Minibinder design against a Bacillaceae peptidase M15C domain-containing protein

The starting design was a helical minibinder of 89 residues, modelled against a peptidase M15C domain-containing protein from Bacillaceae.

Target sequence: MAIKLQTLLNSADECMGSGMNPIVKETMLEVVKLAYEEGIMVRITLGHRSFSQQAQLYGHGRTDKSKPIVTYAKPGQSLYNYGLAVDFVIVGDDGRRAMWTDDKKWTRVAVIAKSLGFVWGGDFSLFKDIPHLEMTGGLSIRNLQQGWRPRLISRIRDQKEDGQ

Starting design: MDEEEYESFEEFLSKNIKQIQKAILKYLENSKSYKNPKIRKAFEEIVKSPQLEKILKKLYKEYGISIAELLKAPFAIFLLSFIRKQFLQ

Predicted complex (target, then binder):
Amino acid sequence: MAIKLQTLLNSADECMGSGMNPIVKETMLEVVKLAYEEGIMVRITLGHRSFSQQAQLYGHGRTDKSKPIVTYAKPGQSLYNYGLAVDFVIVGDDGRRAMWTDDKKWTRVAVIAKSLGFVWGGDFSLFKDIPHLEMTGGLSIRNLQQGWRPRLISRIRDQKEDGQ
Amino acid sequence: MDEEEYESFEEFLSKNIKQIQKAILKYLENSKSYKNPKIRKAFEEIVKSPQLEKILKKLYKEYGISIAELLKAPFAIFLLSFIRKQFLQ
């Protein structure tokens, strides 16, 4: 029995969290919906990671010497700290089993996401990152660290008008 | 995921961890993305450590992994993405 769309949407919303850029979150929920309409089940595996969460992780093995080092990324060095990136996974009809090697489904979801304004990590020339989607508005990590924030625009209406 | 399936995966992983490490290390060696020696060594250090087995168990519990998938290059891409986000970003 196939997982219901609303269950996937609720799970995605929860995983992305309230710290996501609102345009990024709403767009990713639309990706999940559009993929589902094509029979492709999508879950989110990584969403917003707050500066304090990143700082706690970075402190392991450094300021908290009772724990091993678990990351080398400082707070503010990750797009996930700004709510501008998400990771997804293709799952089977039960909504749990990942379909790691189904290249066609991964590519199809990427095409949907790109049509709505995402940049796909599978297109990177270095460090290909198949689960990765981002929407930075052209800003770099350095720009974000300096306090710049993107002015993102929803493309959900644009896709529906163009997608005859 | 029932406990018997997880225990079977855990036994397979323990028995085959060296072969799995070798496949991932071969992917890193042959990948243009990991040509920078400092970056590649950071990934290799994690792949050769007990952290690899912990990561694989977590991914299995959350999303499942077939035995056939563990040794294929496409899976290595996802695993290296997870390592990067967990340990290097």

All structures and changes in binding were computed, not measured.

Binder Y63 lay across target T45, V89, A98 and W100, with a backbone hydrogen bond to A98. Binder G64, E69, F75 and F78 also met target W100, and E69 formed a salt bridge with target R97. From the last helix, binder S81, R84 and K85 converged on target D129, with K85 also reaching target Y80 and D87. The binder's tail ran along target V70 to Y72, while binder S33, Y34 and I39 rested against target F127. This design served as the first lead.

1. Incorporating E to K at position 11, S to N at 33 and P to L at 74 was predicted to reduce affinity. Binder S33 had packed against target L126 and F127 and hydrogen-bonded to the F127 backbone, whereas N33 only grazed that loop. Binder L74 gained packing on target T101, and position 11 stayed clear of the interface. The loosened loop contact may explain the loss.

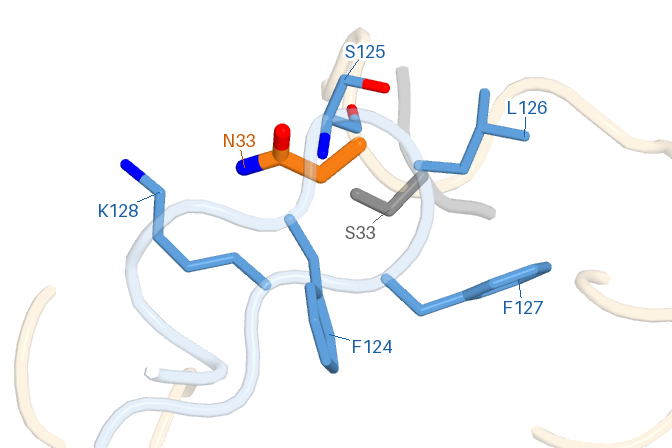
S to N at position 33 beside target L126 and F127, with the old side chain gray, the new one orange and target residues blue. Dashes in these pictures mark polar contacts in a single prediction; a bond that most other predictions lack is treated as absent in the text.

2. This mutant combined L to Q at position 59, E to L at 69, F to K at 78 and K to S at 85. Predicted outcome: a large loss of affinity, with no reliable placement of the binder. The swaps removed binder E69's salt bridge to target R97 and K85's to target D87 and D129. They also put a charge where binder F78 had nestled among target W100, W106, I130 and P131. Any of these could have been costly.

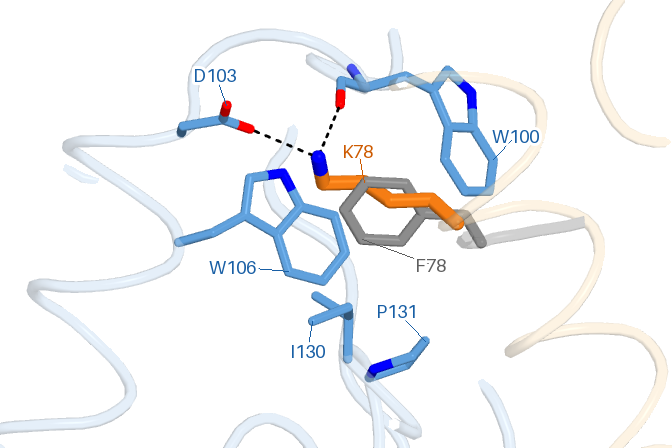
F to K at position 78, with target W100, W106, I130 and P131.

3. The predicted effect on affinity of E to D at position 69, F to I at 87 and Q to A at 89 was strongly detrimental. Binder D69 kept the charge but lost the bridge to target R97, probably because aspartate is one carbon shorter. Binder I87 and A89 lost the tail's backbone hydrogen bonds to target Y72 and T71, and binder F78 came away from target W106 and I130.

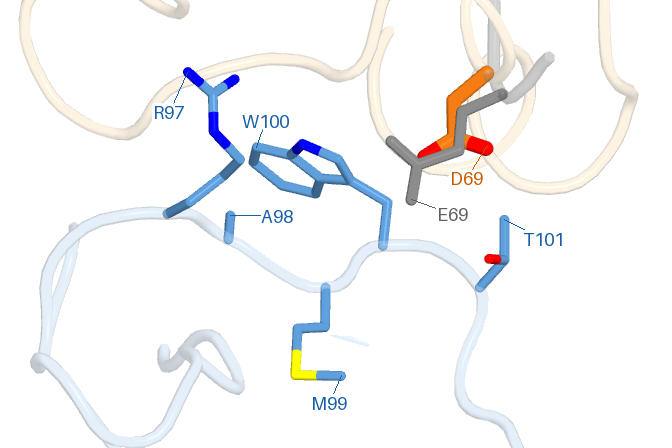
E to D at position 69, with target R97, W100 and T101.

4. Introducing S to Y at position 33, L to F at 59, I to V at 65 and S to P at 81 was predicted to reduce affinity sharply, and left the binding mode uncertain. Binder S81 had hydrogen-bonded to target D129. Proline cannot make that bond and tends to kink a helix, making it a plausible cause, though the bulky tyrosine beside target F127 could also have contributed.

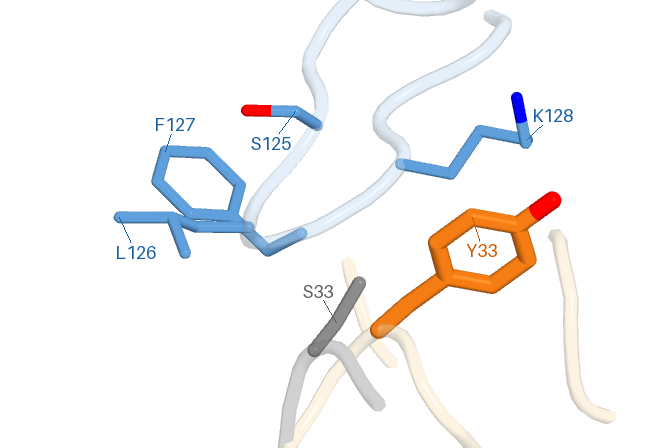
S to Y at position 33, with target S125, L126, F127 and K128.

5. The swaps were M to Q at position 1, L to I at 59, Y to D at 63 and F to Q at 75. Predicted outcome: much weaker binding, without a dependable model of the complex. Binder Y63 had covered target T45, V89, A98 and W100, and F75 had leaned on W100. Replacing both rings with polar groups probably left this largely nonpolar surface poorly covered.

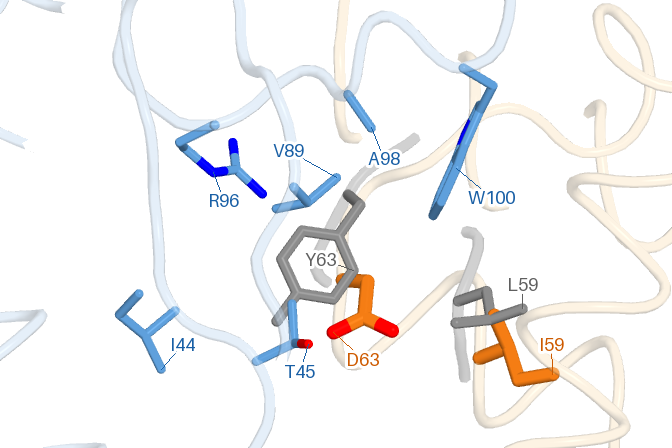
Y to D at position 63 and L to I at 59, laid onto the earlier design's pose, with target T45, V89, A98 and W100.

6. For F to I at position 78, F to Y at 87 and L to I at 88, essentially no effect on affinity was expected, and the lead stayed. Binder I78 kept target W100, W106 and I130 but gave up P131, suggesting that this site did not require a ring. Binder Y87 loosened from target V70 and Y72, while I88 made backbone hydrogen bonds to both. Gains and losses seem to have balanced.

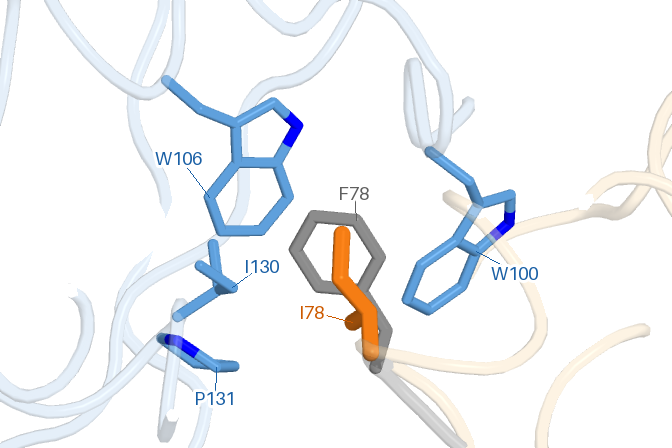
F to I at position 78, with target W100, W106, I130 and P131.

7. Incorporating K to D at position 72 and L to I at 88 was predicted to lower affinity. Binder I88 only brushed target Y72, against which leucine had packed, and D72 made little contact with target T101. Since I88 had engaged Y72 well in mutant 6, its fit apparently depended on the accompanying swaps.

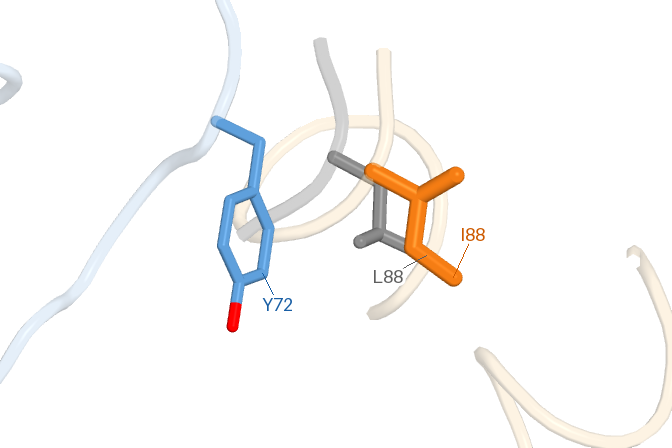
L to I at position 88, with target Y72.

8. This mutant carried K to G at position 61 and F to Y at 75. Predicted outcome: a large loss of affinity, with the binder's position unresolved. Binder K61 had no stable target contact, but glycine can destabilize a helix. Binder F75 had packed against target W100, where an added hydroxyl might lack room or a hydrogen-bonding partner.

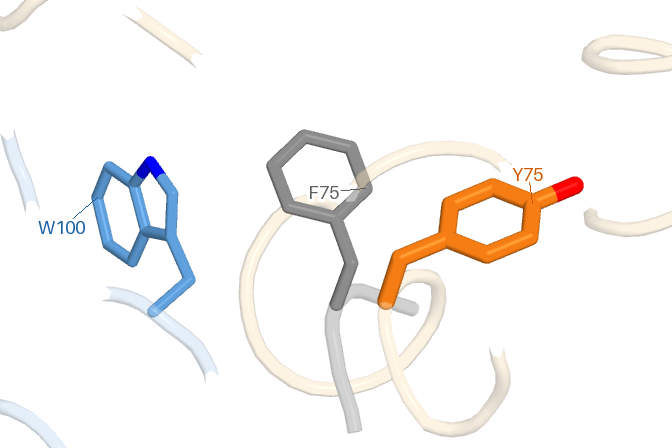
F to Y at position 75, with target W100.

9. The predicted effect of F to I at position 78 and Q to E at 86 was beneficial, and this mutant became the current lead. Binder I78 again met target W100, W106 and I130, while E86 hardly touched the target. Binder K72 and P74 settled onto target T101 and F82 onto target T45, although binder S33 let go of target F127. The smaller residue at 78 may have let its neighbors move closer, but mutant 6 had shown similar shifts without a net gain.

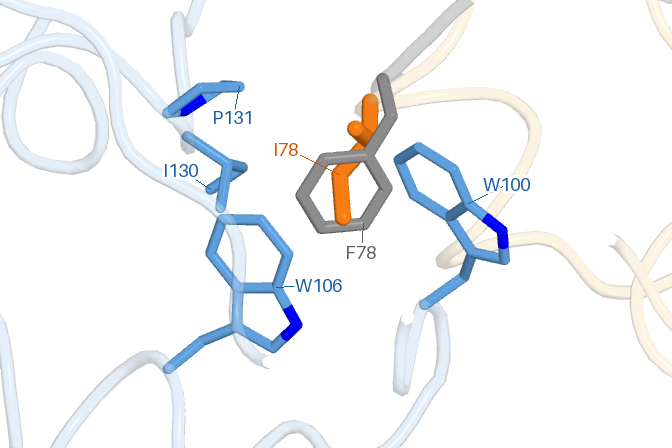
F to I at position 78, among target W100, W106, I130 and P131.

10. Adding Y to W at position 63 and F to I at 87 to the current lead was predicted to reduce affinity. Binder W63 reached target V91 and kept the backbone bond to target A98, but no longer packed against A98. Binder I87 stayed on target V70 but lost the backbone hydrogen bond that F87 had made there in the lead. As in mutant 3, isoleucine at 87 coincided with a looser tail.

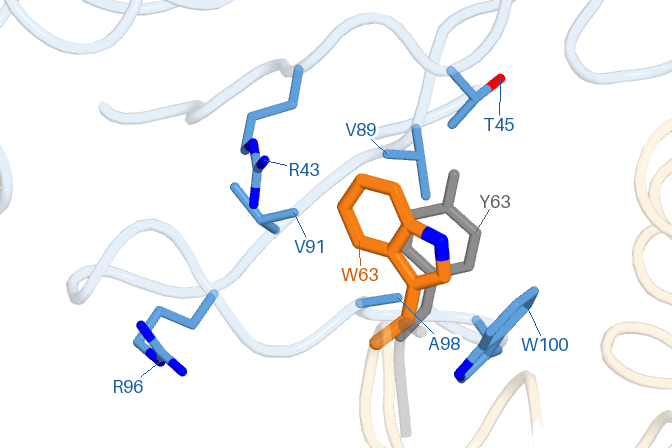
Y to W at position 63, with target R43, T45, V89, V91, A98 and W100.

11. The swaps were Y to V at position 34, Y to F at 63, I to L at 77 and F to Y at 87. Predicted outcome: a gain of affinity, making this the current lead. Binder F63 kept tyrosine's contacts and added target V91, so the hydroxyl appeared dispensable. Binder L77 packed against target F127 and I130, where isoleucine had made only glancing contact. Binder V34 stayed on F127, and binder S33 and K35 gained backbone hydrogen bonds to target K128 and L126. Binder Y87 shifted its backbone bond from target V70 to T71. No swap could be credited alone.

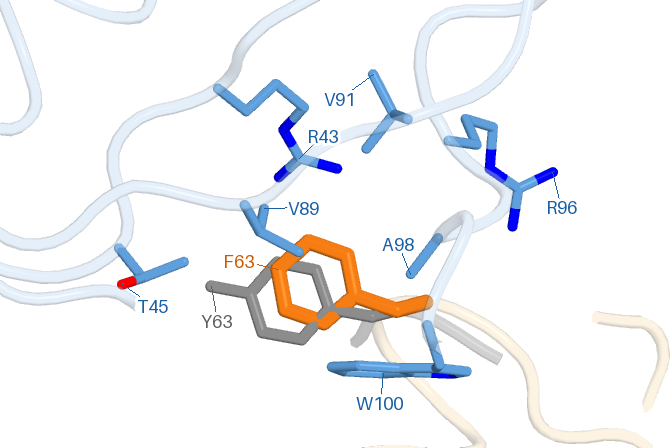
Y to F at position 63, with target R43, T45, V89, V91, A98 and W100.

12. The expected effect on affinity of L to D at position 77 and E to L at 86 was detrimental. Binder D77 lost the packing against target F127 and I130, and binder I39 also left F127. A short, charged side chain probably suited this hydrophobic patch poorly. Position 86 remained at the edge of the interface.

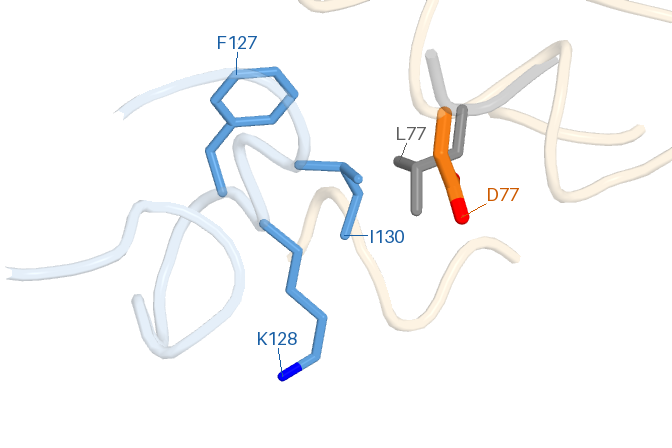
L to D at position 77, with target F127, K128 and I130.

13. Incorporating F to Y at position 43, E to R at 62 and L to M at 80 was predicted to weaken binding. Binder E62 had formed a salt bridge with target R43, so arginine likely turned attraction into repulsion. Binder Y43 and M80 both stayed on target F127, but the backbone bonds from binder S33 and K35 disappeared. A regained bridge from binder R84 to target D129 did not compensate.

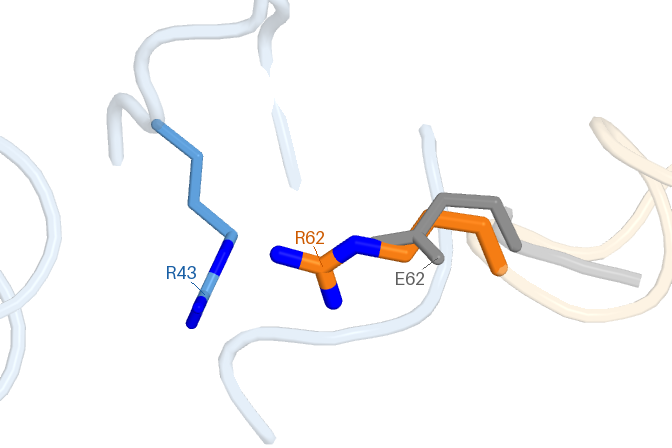
E to R at position 62, with target R43.

14. This mutant paired E to L at position 69 with L to V at 77. Predicted outcome: a steep loss of affinity, with no trustworthy bound arrangement. Leucine could not replace binder E69's salt bridge to target R97, and valine may have been too short to span target F127 and I130. Every mutant that replaced E69 fared much worse in the predictions, although each carried other swaps.

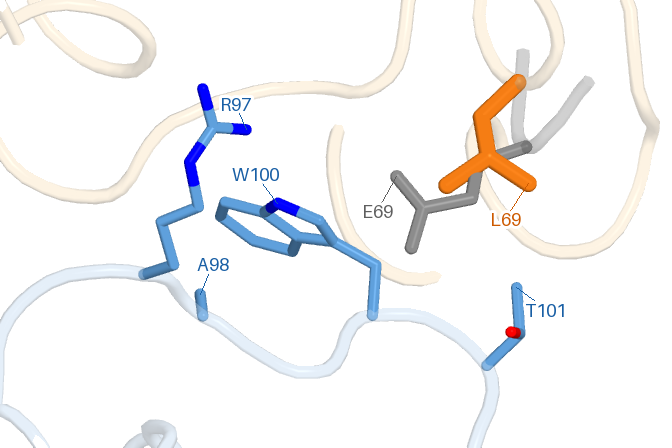
E to L at position 69, with target R97, W100 and T101.

15. The predicted effect of N to D at position 36, L to F at 71 and R to L at 84 was beneficial, and the mutant became the current lead. Binder D36 kept asparagine's packing and backbone bond with target L126, and F71 made no lasting target contact. Binder R84 had been lying against target F127 without a salt bridge, a role that leucine may suit better. The contacts themselves were unchanged and did not explain the gain.

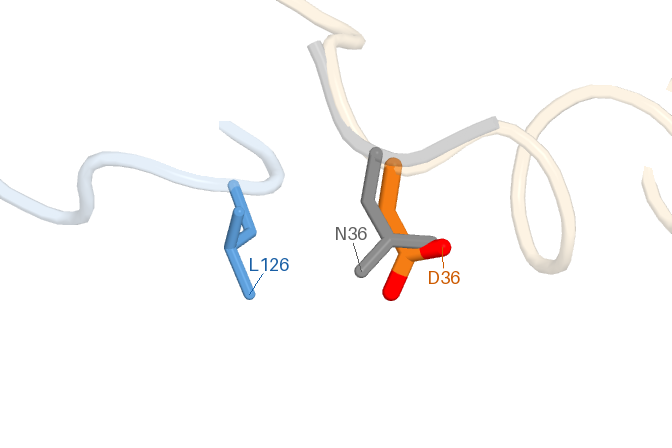
N to D at position 36, with target L126.

16. Introducing S to A at position 81, K to L at 85 and Q to L at 89 was predicted to reduce affinity greatly, and the binder could not be placed reliably. Binder S81 had hydrogen-bonded to target D129, while K85 had bridged target D87 and D129 and hydrogen-bonded to target Y80. Nonpolar replacements probably left these groups without partners. Binder Q89 had bonded to target R49 through backbone, so its part was less clear.

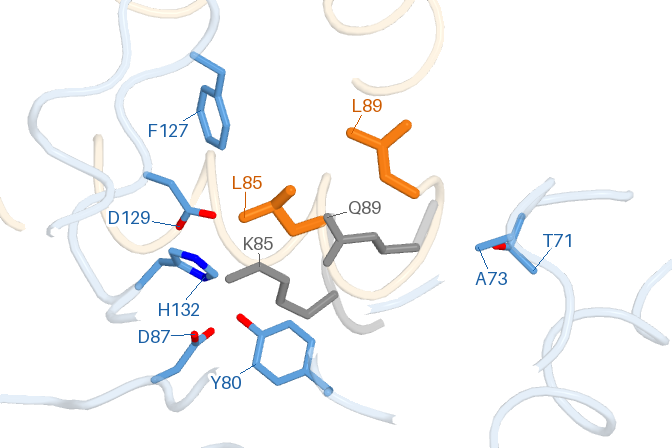
K to L at position 85 and Q to L at 89, laid onto the earlier design's pose, with target T71, Y80, D87 and D129.

17. The swaps were F to W at position 43 and F to Y at 75. Predicted outcome: a large loss of affinity, again without a convincing complex. Binder F43 had packed against target F127 and F75 against target W100, and both swaps added bulk and a polar atom. Tyrosine at 75 was shared with mutant 8, which suggested a tight nonpolar site, though it was never tested alone.

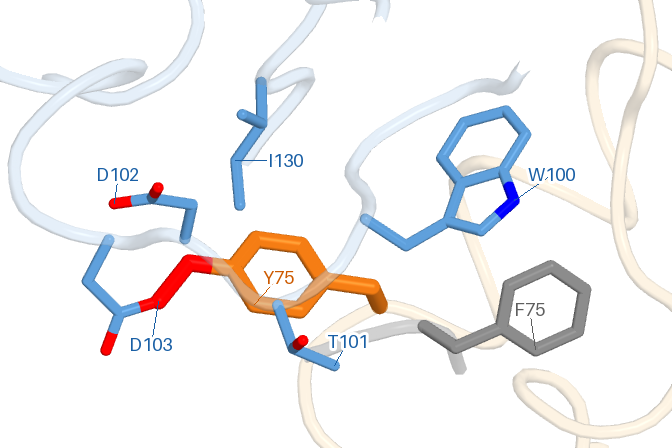
F to Y at position 75, with target W100, T101, D103 and I130.

The best design was mutant 15, which carried forward the swaps of mutants 9 and 11. It was predicted to bind far better than the starting design, and its interface was modelled with confidence.

Final design: MDEEEYESFEEFLSKNIKQIQKAILKYLENSKSVKDPKIRKAFEEIVKSPQLEKILKKLYKEFGISIAELFKAPFALILLSFILKEYLQ

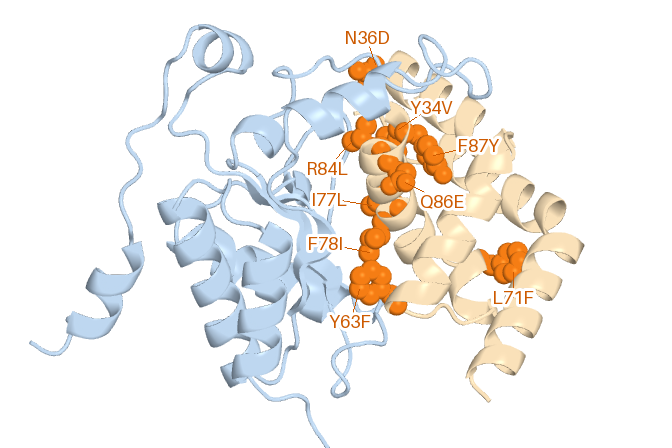
The final complex, with the target pale blue, the binder pale orange and side chains that differ from the start as orange spheres.

Because swaps always came in groups, the preferences at single positions are inferences. The predictions favored hydrophobic cover around target W100, with phenylalanine at binder positions 63 and 75 and isoleucine or phenylalanine at 78. Target F127 and I130 formed a second such patch, served by binder V34, F43, L77, L80 and L84. The binder loop from 33 to 36 and the tail at 87 to 89 added backbone hydrogen bonds.

The predictions also favored matched polar partners: glutamate at binder 62 for target R43, glutamate at 69 for target R97, serine at 81 for target D129, and lysine at 85 for target Y80, D87 and D129. They argued against removing, shortening or reversing these groups, against charges at binder 63, 77 or 78, against tyrosine or glutamine at 75, and against larger rings at 43 or 63.